Target, an NlpC/P60 domain-containing protein from Chamaesiphon (possibly a single domain of it): MYQKILVCALLISASILPAHANSEERDEIFTSEDLYTVAVEAKSWQGTRYRYGGKDKNGIDCSHFVYAVYNRIFEGYDYRMADEYLHDSDFSPTKSPLVGDVIIFPAVGSSSAHMGIITDVQGKKFIGAQTSTGVKEASFASGSYWGKRPYRILSLLPSD

Starting design, a 63-residue minibinder: QEWDKLKNYLTADQVENIKQMVRHGHPGDAFDLVDEMSPEFTPEQRAEIERLIREYVEYVKRQ

Folding the sequences together gives this model.
Amino acid sequence: MYQKILVCALLISASILPAHANSEERDEIFTSEDLYTVAVEAKSWQGTRYRYGGKDKNGIDCSHFVYAVYNRIFEGYDYRMADEYLHDSDFSPTKSPLVGDVIIFPAVGSSSAHMGIITDVQGKKFIGAQTSTGVKEASFASGSYWGKRPYRILSLLPSD
Amino acid sequence: QEWDKLKNYLTADQVENIKQMVRHGHPGDAFDLVDEMSPEFTPEQRAEIERLIREYVEYVKRQ
């Protein structure tokens, strides 16, 4: 069970929120608002270059990007390669995608798996470290390049 | 080297990423990158880019 870390974007006003309350008894349940915060964090990485095996703002790959974002929001989030998500017990397939959920494009032939974070459910958009552009929003709508590929949407929240 | 001509169509970052994909056994990722970008290229440009990537794939195989 992951503990959430509330990320405050307003560094100047950090004194407004009480910290530490009930830290010993943190049985917090993940919510769709936590996942929305994941998407906000993910968008802050836009423009970061793609680098094979990259891990930071100097260059990042798809699985390290998802890790960097999720690990900032969810305390104790472990790194996983993209193809590991398909068999990871922490993630559940979902028929009702949420902003902040993970999208996985499985490996095929000599193409490796790709992944990103859902940013627009109705518009069918995700943000990922795209090999062509770096961290950028892309479409997975049925007529798009990614929408023509097999994909799965996975959530840390329990399935419906 | 013939694949140095890739820089005529792609950024230095994209070329380096293609080389790393091929070296690590994922040449499909290099062709997928070109497919995603294909609206930016004429058919002739796309064919030339793919040819250059295939030259690099063959070079790596012969190492």

The site consists mostly of loops. Binder helix 2 lies along target R49, Y50, R51 and Y52, while helix 3 meets the target's serine loop, S110 to S112, and its helical residues Y145 and W146. Both binder helices reach target T131 and S132. All structures and outcomes here are computed, with no affinity measurements behind them. Each trial modifies the best design so far, called the parent, and residues belong to the binder unless marked as the target's.

Trial 1 is H24Y+G28S. H24 in helix 2 rests against target Y52, and G28 in helix 3 hydrogen bonds through its backbone to target S110. The variant ranks far lower and cannot be placed reliably on the target. A side chain at 28 may crowd the close backbone approach, but the tyrosine could also be responsible.

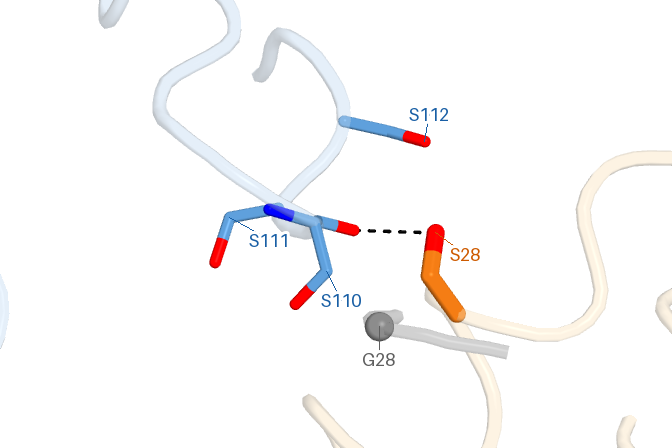
G28S beside target S110, S111 and S112, with the old side chain in gray, the new one in orange and target residues in blue. The close-ups each come from a single predicted structure, whose polar contacts are dashed; a bond that most other predictions lack is treated as absent in the text.

Trial 2, D35A, shortens a helix 3 residue that touches target Y145. Predicted affinity is essentially unchanged, and the parent stays. Alanine still meets the same ring, suggesting that this contact does not need a carboxylate.

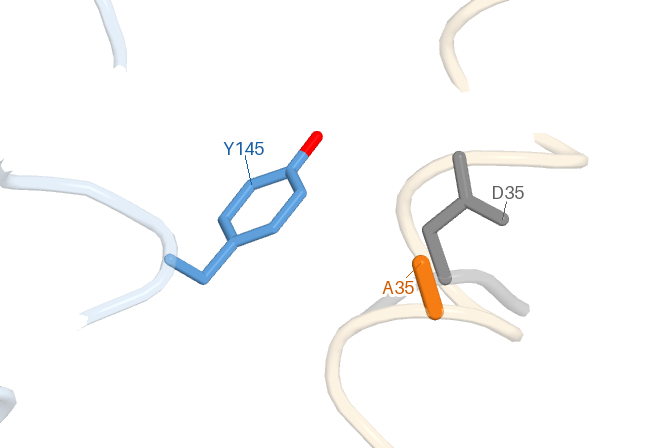
D35A with target Y145.

Trial 3 is Q20D+D32P. Q20 in helix 2 lies against target Y52, while D32 in helix 3 hydrogen bonds to target S111 and forms a salt bridge with target R149. The result is a large predicted loss, with no dependable binding mode. Proline lacks the amide hydrogen that a helix uses, making it a likely cause, though this pair cannot establish that.

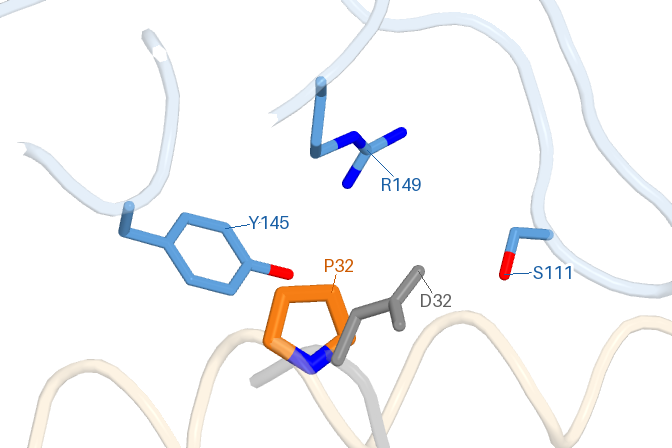
D32P laid onto the earlier design's pose, with target S111, Y145 and R149.

Trial 4, D29E+L33F, enlarges two helix 3 residues. D29 touches target S111 and hydrogen bonds to both the backbone and side chain of target S112; L33 sits against target T131 and S132. This design scores far below the parent, and its placement is uncertain. Either larger side chain might keep the helix from seating against these loops.

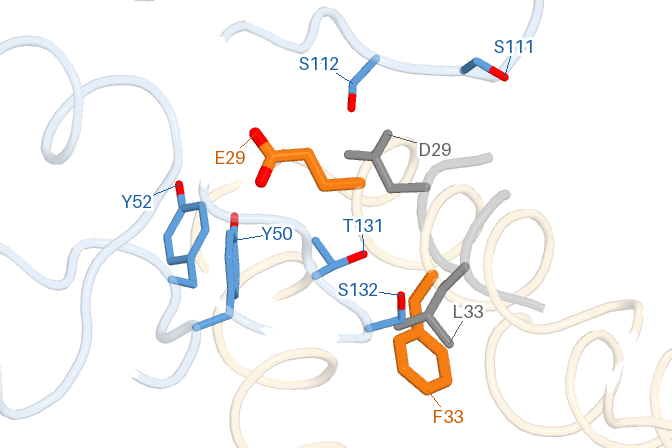
D29E+L33F among target Y50, Y52, S111, S112, T131 and S132.

Trial 5 makes the single substitution M21F in helix 2, where methionine contacts target T131. Predicted affinity increases greatly. Phenylalanine keeps that contact and adds target Y50 and Y52, while H26 leaves target S112. A broad, rigid ring probably fills the space by the two tyrosines better than a flexible methionine does. M21F is carried forward.

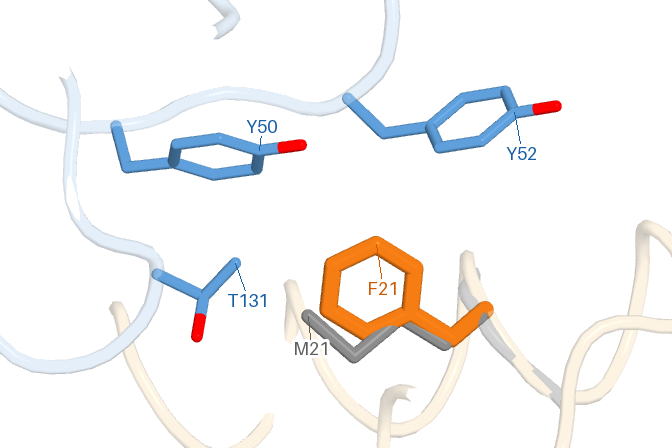
M21F with target Y50, Y52 and T131.

Trial 6 is Q20D+E58A. Q20 touches target Y52, whereas E58 in helix 4 has no lasting contact with the target. The pair ranks higher and joins the parent. D20 only grazes target Y52, which H26 now contacts, and A58 stays off the interface. P27 and G28 lose their contacts with target S110. These shifts do not clearly explain the gain, and neither substitution can be credited alone.

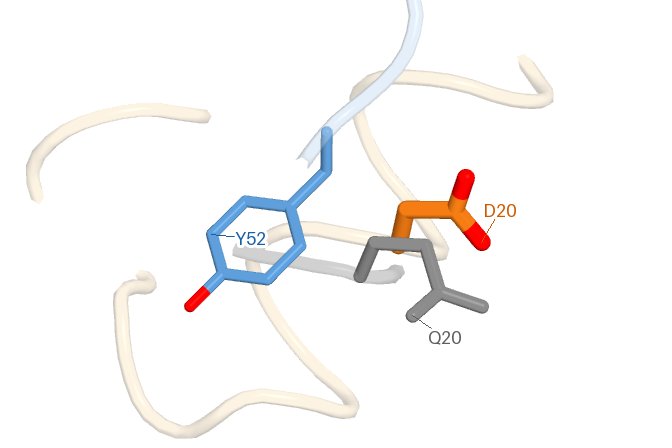
Q20D beside target Y52.

Trial 7 tests E36Q+I49L. E36 in helix 3 hydrogen bonds to target S132 and lies against target Y145 and W146; binder I49, in helix 4, makes no persistent target contact. The variant is expected to be a much weaker binder. Q36 retains the hydrogen bond but loses target W146, although G28 and D29 gain contacts on the serine loop. The carboxylate may matter here, but I49L could also disturb the binder's own packing.

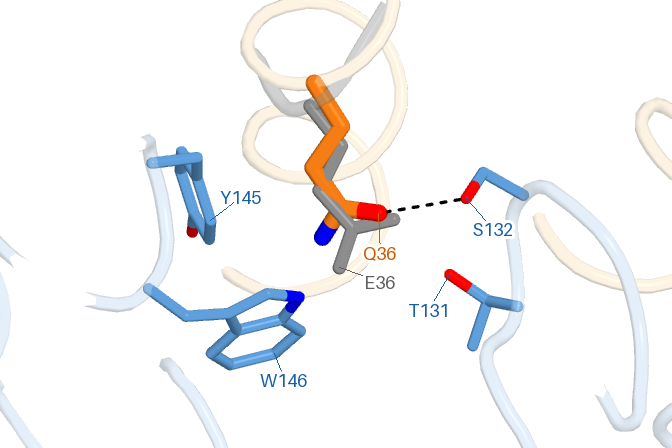
E36Q with target T131, S132, Y145 and W146.

Trial 8 is F21Y+E36L. F21 sits among target Y50, Y52 and T131, and E36 spans target S132, Y145 and W146. Predicted affinity decreases. Y21 adds a hydrogen bond to target Y50, but N17 loses its bond to that residue's backbone, and L36 keeps only target Y145. The lost polar contacts plausibly outweigh the new one, though the two effects are not separated.

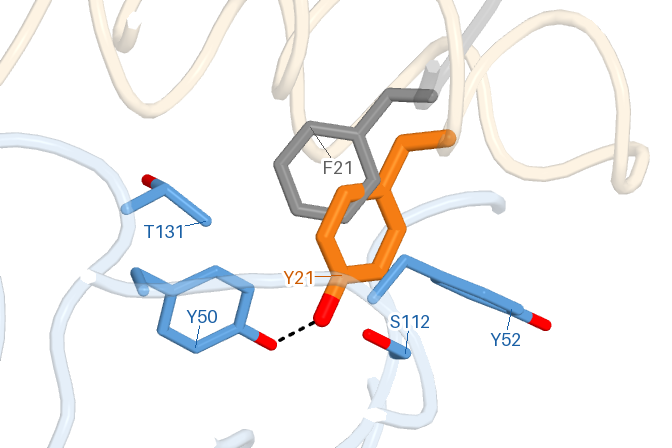
F21Y with target Y50, Y52, S112 and T131.

Trial 9, H24F+D29H, replaces the histidine against target Y52 and the aspartate bonded to target S112. It scores below the parent. F24 preserves the ring contact, while H29 bonds to the serine's side chain but not its backbone. D32 moves its hydrogen bonding from target S111 to S112, and N17 loses a bond to the backbone of target T131. Histidine may fit the serine loop less well, although F24 could contribute.

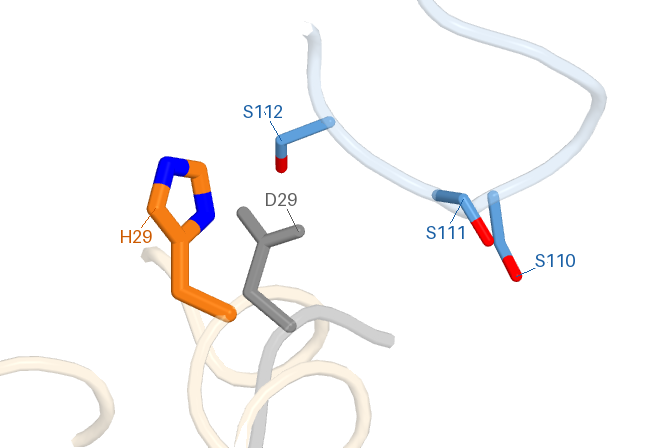
D29H beside target S110, S111 and S112.

Trial 10 is F21K+L33A. Both original residues touch target T131, with F21 also reaching target Y50 and Y52, and L33 target S132. A large predicted loss follows, and the complex has no well-defined arrangement. Adding a charge and trimming a leucine together probably dismantle the nonpolar center of the interface.

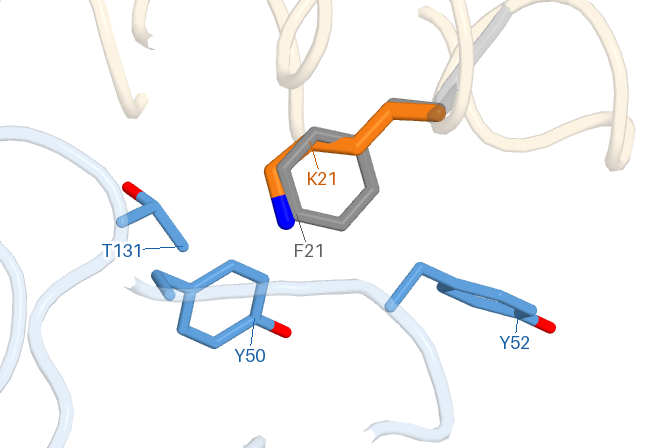
F21K laid onto the earlier design's pose, with target Y50, Y52 and T131.

Trial 11, L33Y+E36M, changes successive turns of helix 3. L33 covers target T131 and S132, and E36 engages target S132, Y145 and W146. The design ranks far lower, without a trustworthy model of its contacts. Tyrosine may be too bulky at 33, and methionine cannot reproduce glutamate's hydrogen bonding; either could account for the result.

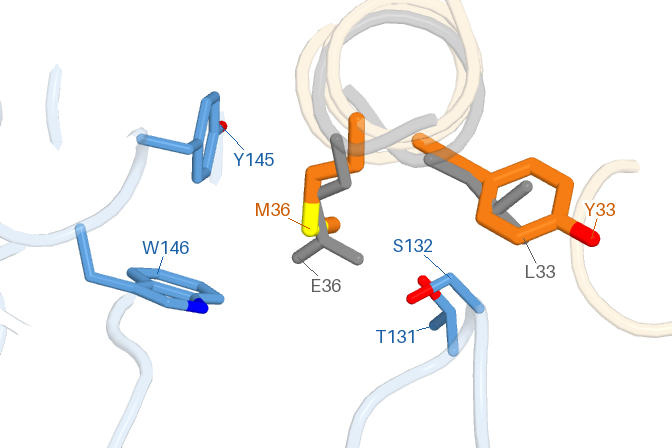
L33Y+E36M with target T131, S132, Y145 and W146.

Trial 12 applies D32P alone, removing an aspartate that hydrogen bonds to target S111. Predicted affinity falls sharply, and no reliable docking emerges. Proline is therefore sufficient for a large loss in this parent, probably by distorting helix 3. It is also the likelier cause in trial 3, since the parent now accommodates Q20D.

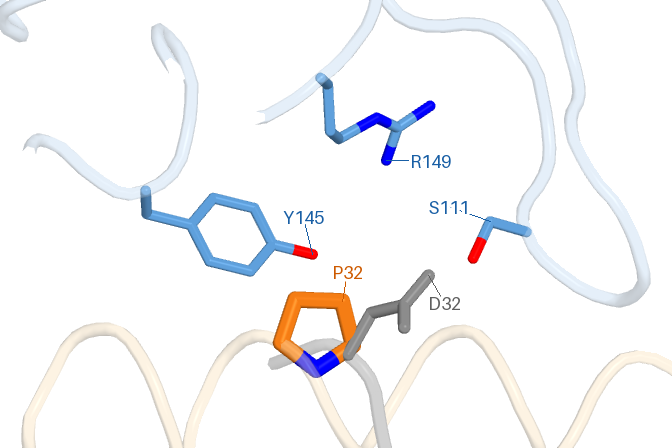
D32P superposed on the earlier design's pose, beside target S111, Y145 and R149.

Trial 13 is D29N, an amide in place of the carboxylate that bonds to the backbone and side chain of target S112. It scores far below the parent. N29 keeps only the side-chain bond, and D32 again switches from target S111 to S112. Because size hardly changes, the likely requirement is aspartate's charge and paired acceptor oxygens, which suit a backbone NH next to a hydroxyl.

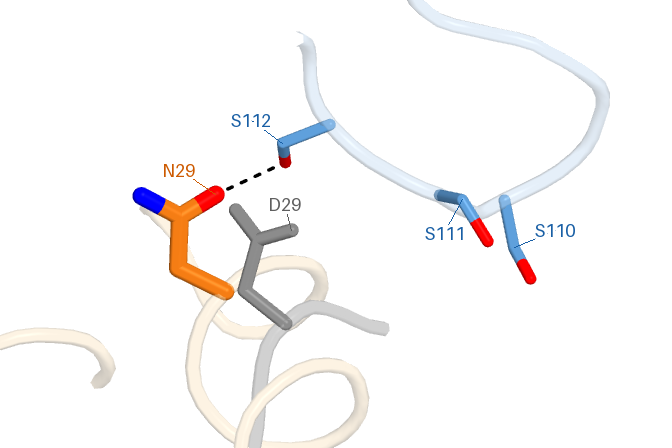
D29N with target S110, S111 and S112.

Trial 14 tests D13H+L33F. D13 in helix 2 forms salt bridges with target R49 and R51, and L33 contacts target T131 and S132. Much weaker binding is expected, and the binder's position is unresolved. Losing the charge pairing may hurt, but every variant with an aromatic residue at 33 has fared similarly, so crowding is also plausible.

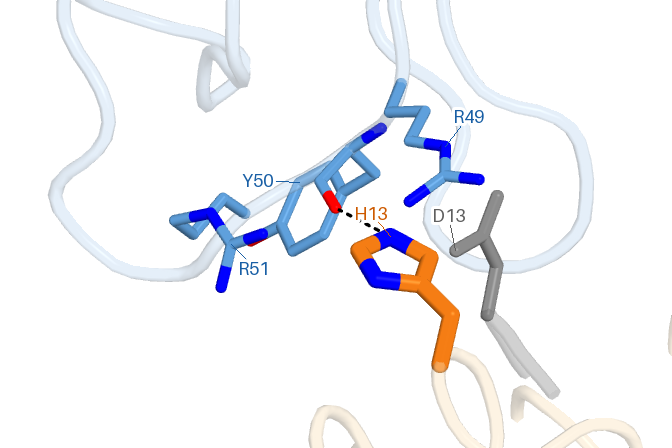
D13H beside target R49, Y50 and R51.

Trial 15 is Q14I+E16R, both in helix 2. Q14 hydrogen bonds to the backbone of target S132, and E16 pairs with target R51. The variant ranks about level with the parent and is not kept. I14 touches the serine without the bond, and R16 lies against target R51 despite their like charges. Both original interactions appear dispensable, unless opposing effects cancel.

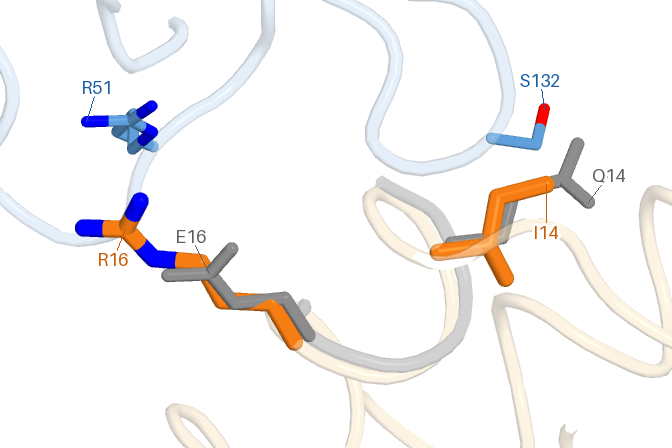
Q14I+E16R with target R51 and S132.

Trial 16, F21Y+D32E, alters the ring against target Y50, Y52 and T131 and the acid bonded to target S111. Predicted affinity decreases steeply, leaving no credible pose to inspect. The added hydroxyl and the longer acid might each be hard to accommodate, but their shares are unknown.

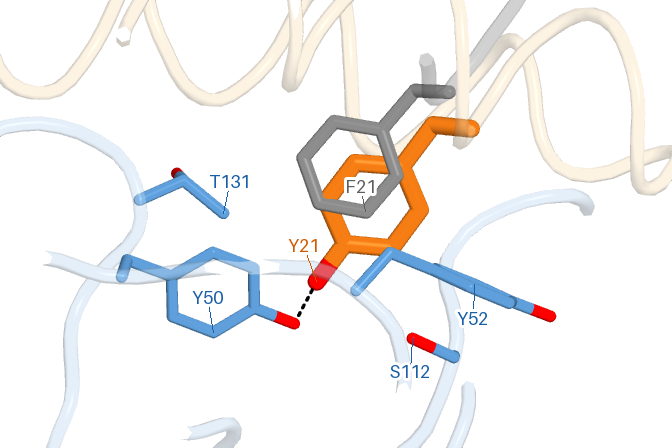
F21Y among target Y50, Y52, S112 and T131.

Trial 17 is H26K+D32A. H26, in the loop between helices 2 and 3, touches target Y52, and D32 hydrogen bonds to target S111. The pair brings a predicted gain and is carried forward. K26 maintains the tyrosine contact, while A32 only brushes target S111 and Y145, so the contacts offer little explanation. Alanine may stabilize the helix or relieve repulsion near D29, and lysine may contribute too. Its tolerance for alanine suggests that position 32 rejects proline for backbone reasons.

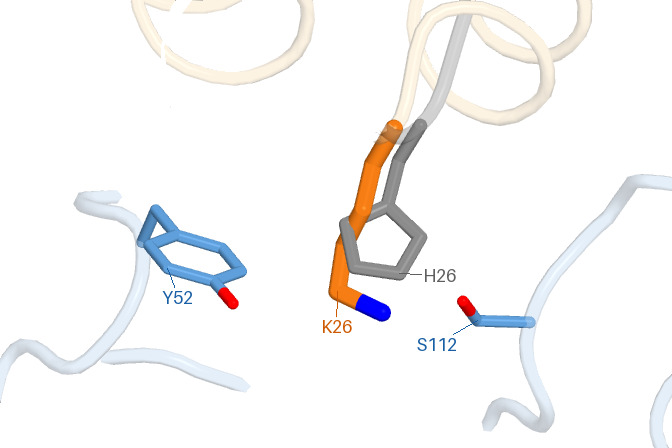
H26K with target Y52 and S112.

Trial 18 tests Q14N+D35N. Q14 lies against target S132 and bonds to its backbone, while D35 scarcely reaches target Y145. Predicted affinity holds steady, so the parent is retained. N14 keeps the backbone bond and N35 settles against the tyrosine. Elsewhere, a salt bridge from E16 to target R51 replaces that from D13 to target R49, and E36 trades its bond to target W146 for others at target T131 and S132. These exchanges may roughly balance.

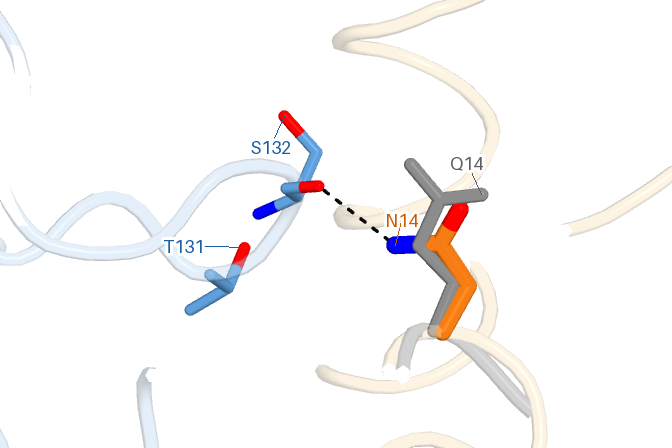
Q14N beside target T131 and S132.

Trial 19 isolates F21Y, adding a hydroxyl to the ring that meets target Y50, Y52 and T131. It ranks lower. Y21 preserves those contacts and hydrogen bonds to target Y50, but E36 loses its bond to target W146. The new bond may not repay the cost of removing water from the hydroxyl, consistent with both earlier variants containing F21Y.

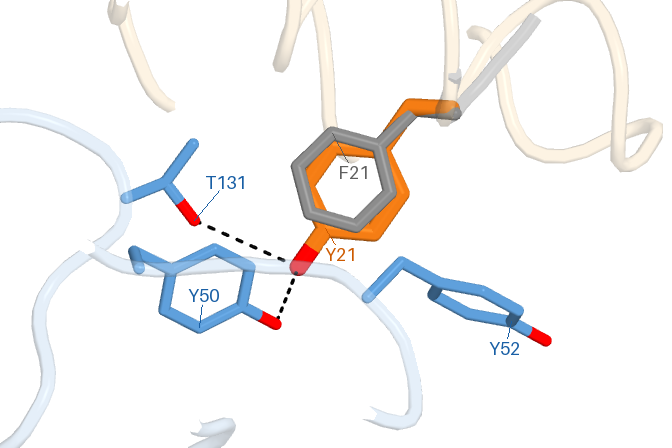
F21Y beside target Y50, Y52 and T131.

The best design overall comes from trial 17, carries Q20D+M21F+H26K+D32A+E58A, and ranks far above the start with a confidently predicted interface: QEWDKLKNYLTADQVENIKDFVRHGKPGDAFALVDEMSPEFTPEQRAEIERLIREYVAYVKRQ

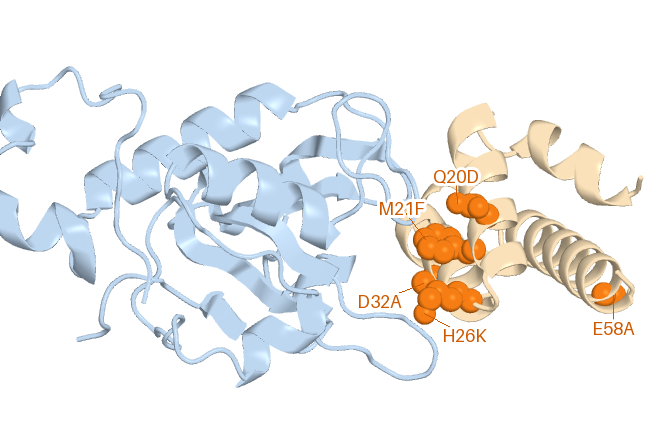
The whole final complex, with the target in pale blue, the binder in pale orange and side chains that differ from the start as orange spheres.

Against this target, the predictions favor a nonpolar center flanked by well-placed acids. The clearest preferences, each supported by single substitutions, are phenylalanine at 21, against target Y50, Y52 and T131, and aspartate at 29, bonded to the backbone and hydroxyl of target S112. Paired substitutions also support leucine at 33, over target T131 and S132, and glutamate at 36, reaching target S132, Y145 and W146.

Around these, the modelled interface keeps D13 paired with target R49, and H24 and K26 against target Y52, although their individual value is unresolved. N17 bonds to the backbones of target Y50 and T131, and M37 touches target S132; neither is varied. Positions 14, 16 and 35 appear permissive, and 32 accepts a small alanine.

The predictions disfavor proline at 32, tyrosine at 21 and even the conservative asparagine at 29. Less directly, they argue against a charge at 21, an aromatic or very small residue at 33, and removal of the carboxylate at 36.